Client: The target is a bacterial nitroreductase domain-containing protein: MIKNTIMERRSIKKANDTPISRETIDTILEQAAYAPFHSKVEPWNVYVLHTLEEKERYIEKIIAFNAREQGVEFSEAEKVELKAGYAKKIITPPYLLIVTTNIIGHGKKDFESIGATSAFIQNMQLLGWEAGIGMIWRTNRFIFDAKFATDLGIPSEQKIIGTLHLTTLAEIPEPKPRRPLNEWVQDLADLEY

The starting minibinder has 63 residues: MSLYEQLREVREESREGGTEEELEKAATEVIKAHADDDDDGFLDDDDKEDILPFFFILWKRDR

What is the site like?

Consultant: The target offers a basic patch, including Lys89, Arg138 and Arg141, beside a hydrophobic surface around Phe74, Leu82 and Tyr86, edged by Glu78 and Glu81. The binder engages it mainly through its third helix. Every structure and binding outcome here is computed rather than measured.

Client: Is Y4F+P53M+F54I better, worse or the same for binding?

Consultant: Predicted better, so it becomes the running best. Binder Phe4 keeps the tyrosine's contacts with target Glu69 and Gln70. Met53 lies against target Leu82, Gly85 and Tyr86, where proline only grazed Leu82, while the smaller Ile54 retains just Asn66 and Phe74. Replacing a helical proline may help, but the pose shifts and no single change can be credited.

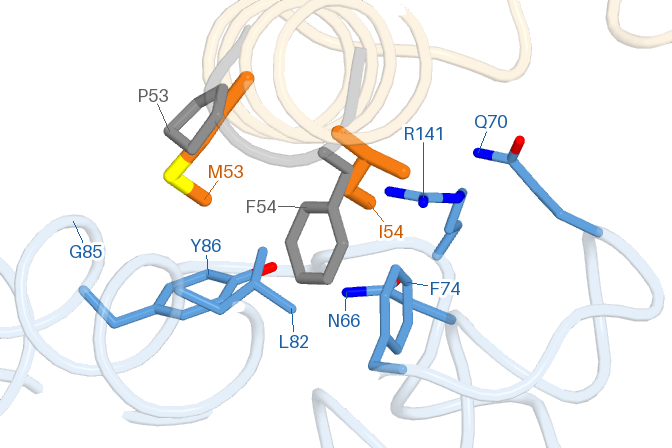
F54I and P53M near target Asn66, Phe74, Leu82 and Tyr86, with old side chains gray, new ones orange and target residues blue. Here and below, any dashes link polar atoms that lie close in one sampled model; the text counts only contacts that most of the models share.

Client: Characterise the outcome of F4M.

Consultant: Predicted binding is about unchanged, and Phe4 stays. Methionine keeps target Glu69 but loses Gln70, which binder Ile54 and Leu58 now touch, perhaps compensating.

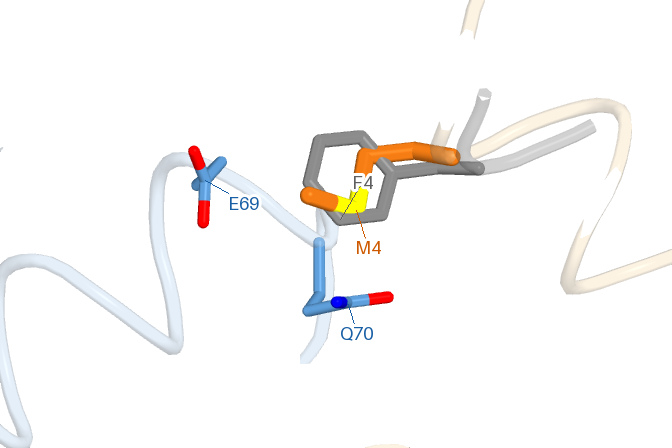
F4M beside target Glu69 and Gln70.

Client: How does K32D look?

Consultant: Promising: modelled binding improves, and the change is kept. Neither residue, in the binder's second helix, steadily touches the target, so contacts don't explain the gain.

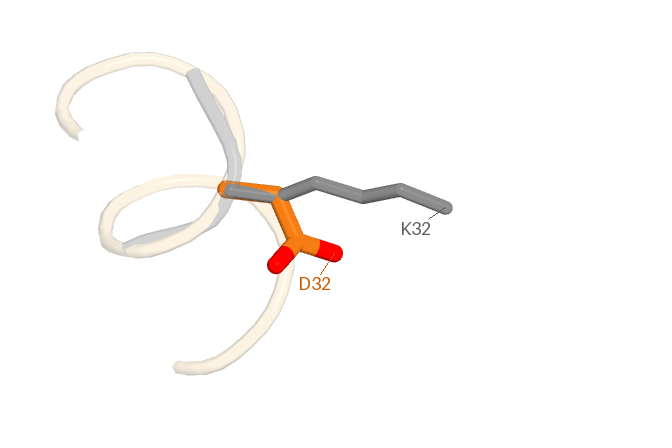
K32D, with no target residue close enough to draw.

Client: Does D47S retain, exceed or fall short of the running best's binding?

Consultant: It is predicted to fall far short. Binder Asp47 forms a salt bridge with target Arg141 and hydrogen-bonds to its backbone. Serine instead hydrogen-bonds to target Lys89, the pose shifts, and binder Asp46 and Glu49 lose salt bridges. The carboxylate probably anchors this end of the helix.

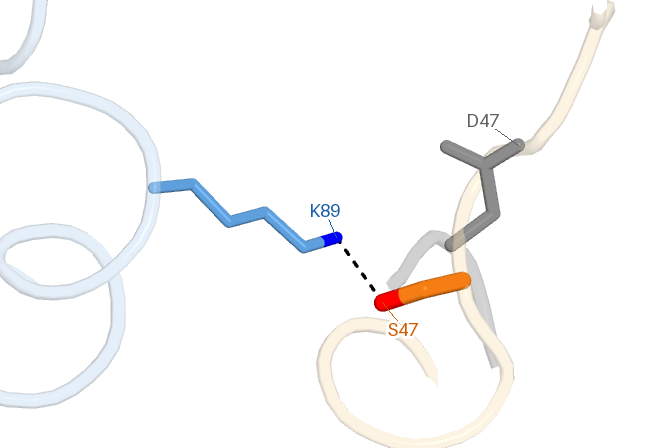
D47S near target Lys89, with the old binder laid onto the new pose.

Client: True or false: L58Y binds less tightly than the running best.

Consultant: True, according to the prediction. Binder Leu58 only brushes target Gln70 and Phe74, while tyrosine rests on Val72. A large ring may fit this edge poorly, though the contacts show no clear cause.

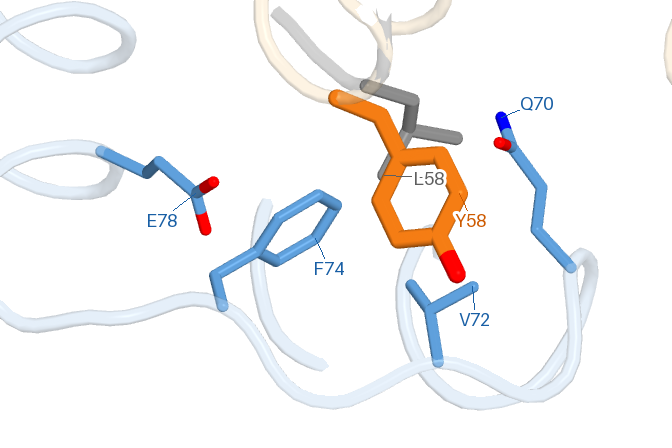
L58Y near target Gln70, Val72 and Phe74.

Client: Predict the effect of E49W+I54K+I57R on complex formation.

Consultant: It is predicted to be strongly disfavoured. The mutant has no reliable pose, so only the old contacts offer clues. Binder Glu49 pairs with target Lys13 and Lys89, Ile54 touches Phe74, and Ile57 touches Leu82. Removing an acid from the basic patch and putting charges against hydrophobic residues could both hurt.

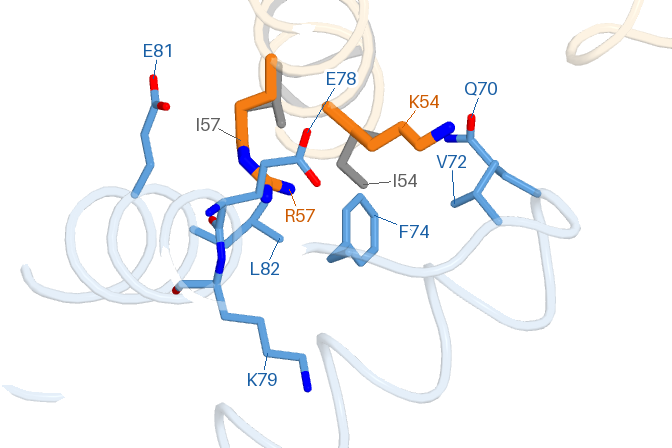
I57R and I54K laid onto the earlier design's pose, near target Phe74, Glu78 and Leu82.

Client: Is F4L+E49L better, worse or the same?

Consultant: Predicted worse. Binder Leu4 preserves the contacts with target Glu69 and Gln70, but Leu49 makes no steady contact where glutamate paired with two lysines. Those lost salt bridges are the likelier cause, although neither change is tested alone.

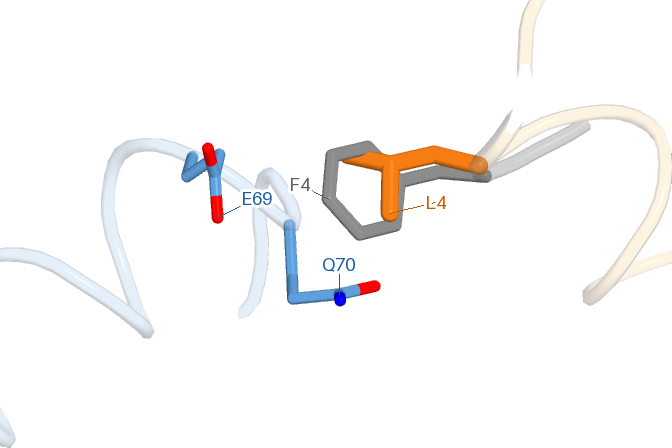
F4L beside target Glu69 and Gln70.

Client: Characterise the outcome of D46N+L58F.

Consultant: Predicted binding is severely impaired. Binder Asp46 forms salt bridges with target Lys89 and Arg138; neutral asparagine hydrogen-bonds to both and to Asn140. Phe58 reaches target Gln70, Val72 and Phe74. These added contacts seem unable to replace the charge, though the ring may share the blame, as L58Y suggests.

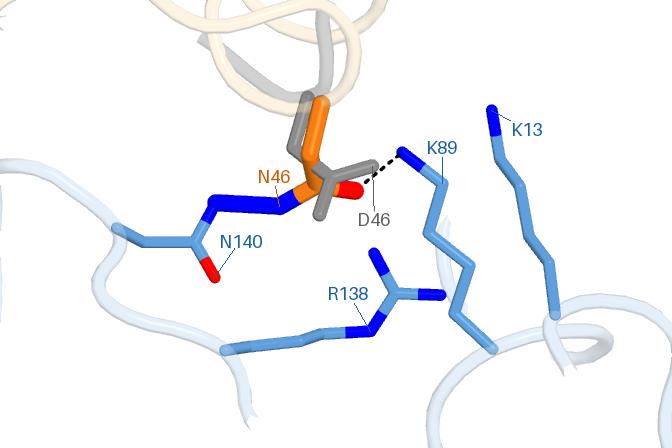
D46N among target Lys13, Lys89, Arg138 and Asn140.

Client: How does E49L+R61D look?

Consultant: Poor; computed binding deteriorates. Binder Leu49 again gives up the lysine pairings. Arg61 forms a salt bridge with target Glu78 and a hydrogen bond to the Glu73 backbone, whereas aspartate puts negative charge beside Glu78 and Glu81. Both changes plausibly spoil the charge match.

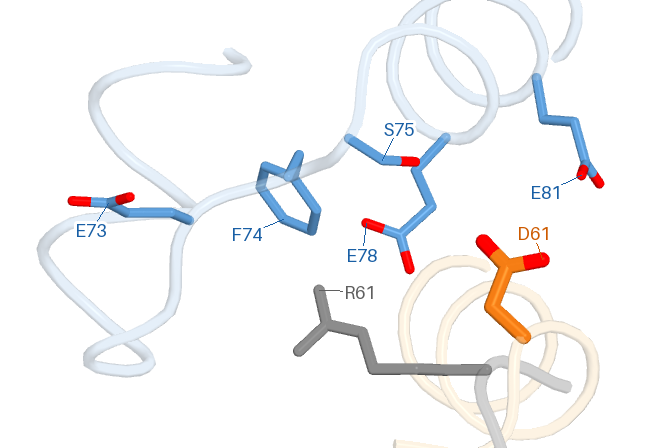
R61D near target Glu73, Glu78 and Glu81.

Client: Does D50E+I57V retain, exceed or fall short of the running best's binding?

Consultant: It is predicted to exceed it, and both changes carry forward. Binder Glu50 keeps aspartate's hydrogen bond to target Tyr86, trades the Lys89 salt bridge for one with Arg141, and adds a hydrogen bond to Asn66 and packing against Phe142. Val57 touches target Glu78, Glu81 and Leu82, as isoleucine did. The longer acid's reach may explain the gain, but it isn't isolated.

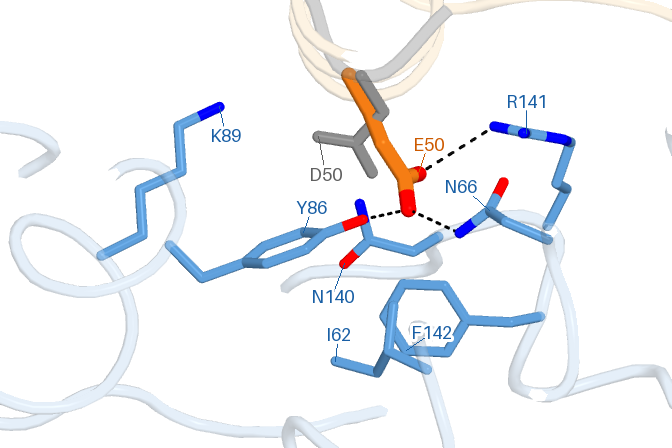
D50E among target Asn66, Tyr86, Lys89, Arg141 and Phe142.

Client: True or false: D46W+D47W binds less tightly than the running best.

Consultant: True, and by a wide predicted margin. Binder Trp46 spreads over target Tyr86, Lys89, Ile90, Arg138 and Asn140, while Trp47 hardly reaches Arg141. Both aspartates' salt bridges are gone, and bulk appears a poor substitute for charge here.

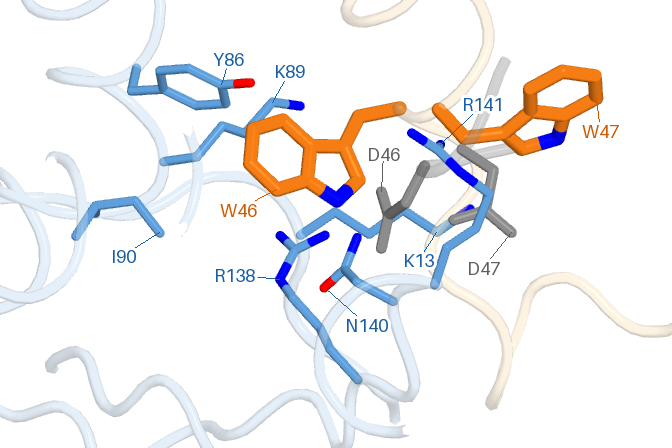
D46W and D47W near target Lys89, Arg138 and Arg141.

Client: Predict the effect of D46Y+E49Q on complex formation.

Consultant: It is predicted to be heavily disfavoured. Binder Tyr46 leans on target Lys89 and Arg138, and Gln49 hydrogen-bonds to Lys89, but neither can form the salt bridges the acids made. Again, proximity without charge seems insufficient.

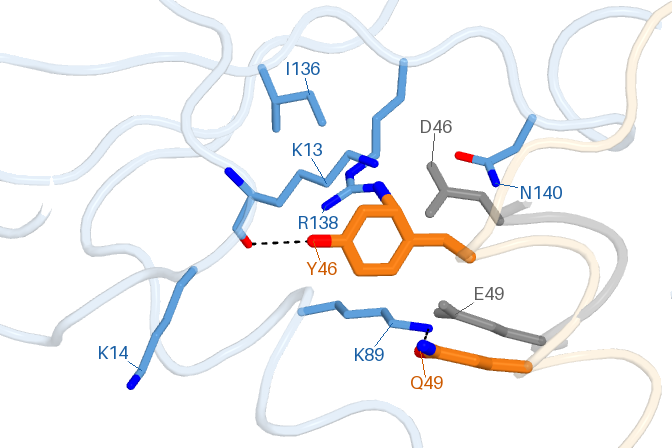
D46Y and E49Q near target Lys13, Lys89 and Arg138.

Client: Is F42Y+R63Q better, worse or the same?

Consultant: Predicted better, making it the running best. Both binder positions lie in loops, without steady target contact before or after. Binder Glu49 even loses its salt bridge to target Lys13 in this model, so the interface doesn't account for the gain.

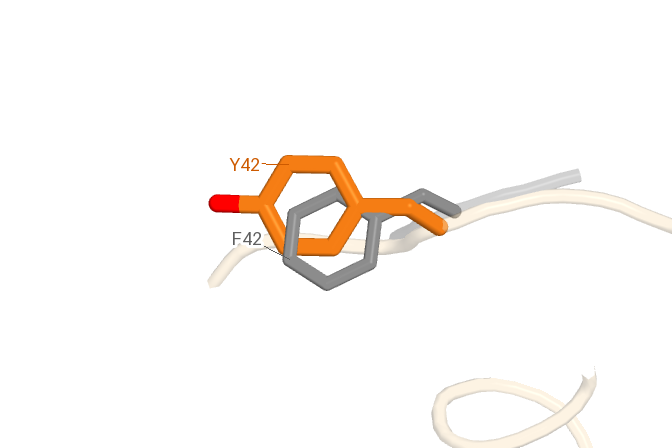
F42Y, with no target residue close enough to draw.

Client: Characterise the outcome of E12Q+L43Y.

Consultant: Predicted binding is impaired. Binder position 12, in the first helix, has no steady target contact either way. Loop residue Tyr43 gains a contact with target Arg141 that leucine lacked. The cause of the decline is unclear.

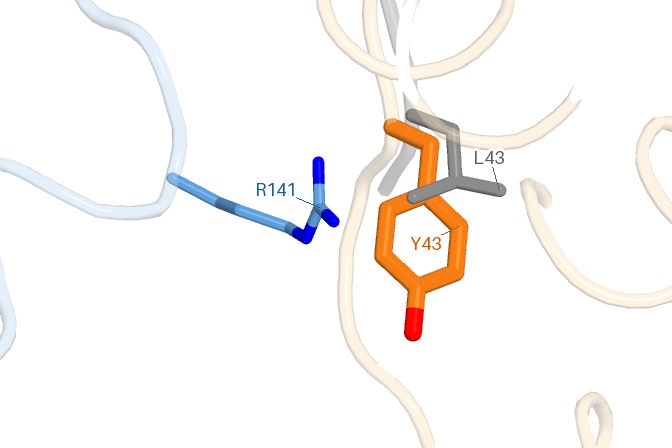
L43Y beside target Arg141.

Client: How does R15K+D39P look?

Consultant: Promising: modelled binding improves, and both changes are kept. Neither binder position steadily touches the target, before or after. Proline might stiffen its loop, but that is conjecture.

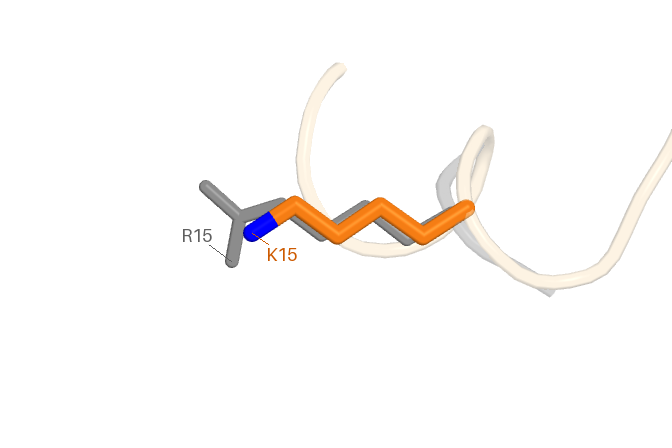
R15K, with no target residue close enough to draw.

Client: Which design is best overall?

Consultant: That mutant, which has a confidently modelled interface and is predicted to bind far better than the start. It carries Y4F+R15K+K32D+D39P+F42Y+D50E+P53M+F54I+I57V+R63Q.

Its sequence is: MSLFEQLREVREESKEGGTEEELEKAATEVIDAHADDDPDGYLDDDDKEEILMIFFVLWKRDQ

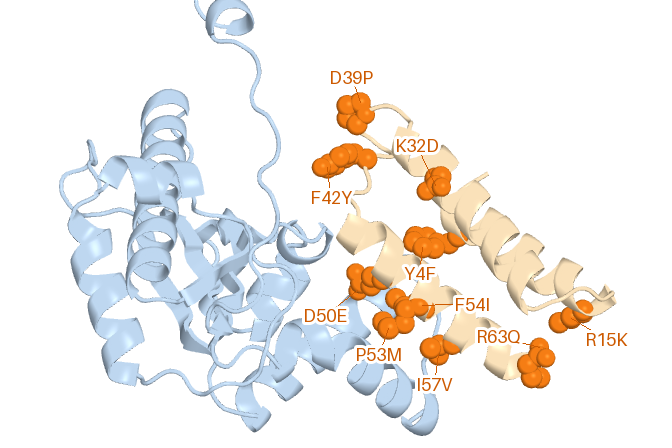
The whole final complex, with the target pale blue, the binder pale orange and side chains that differ from the start as orange spheres.

Client: What does this target want from a binder?

Consultant: The predictions favour a helix with an acidic start, a nonpolar middle and a basic end. Binder Asp46, Asp47, Glu49 and Glu50 meet target Lys13, Lys89, Arg138 and Arg141. Only Asp47's importance is shown by a single change, but every mutant that removes one of these charges fares worse.

Further along, the models favour nonaromatic, hydrophobic side chains: binder Met53, Ile54, Val57 and Leu58 cover the target surface around Phe74, Leu82 and Tyr86. Binder Lys60 and Arg61 then pair with target Glu81 and Glu78. Binder position 4 accepts phenylalanine or methionine about equally, and some gains come from positions away from the interface.

The predictions argue against neutralising the acids, even with residues that add contacts, and against aromatic rings at binder position 58. More tentatively, since these changes come only in combinations, they disfavour positive charges at 54 and 57 and an acid at 61.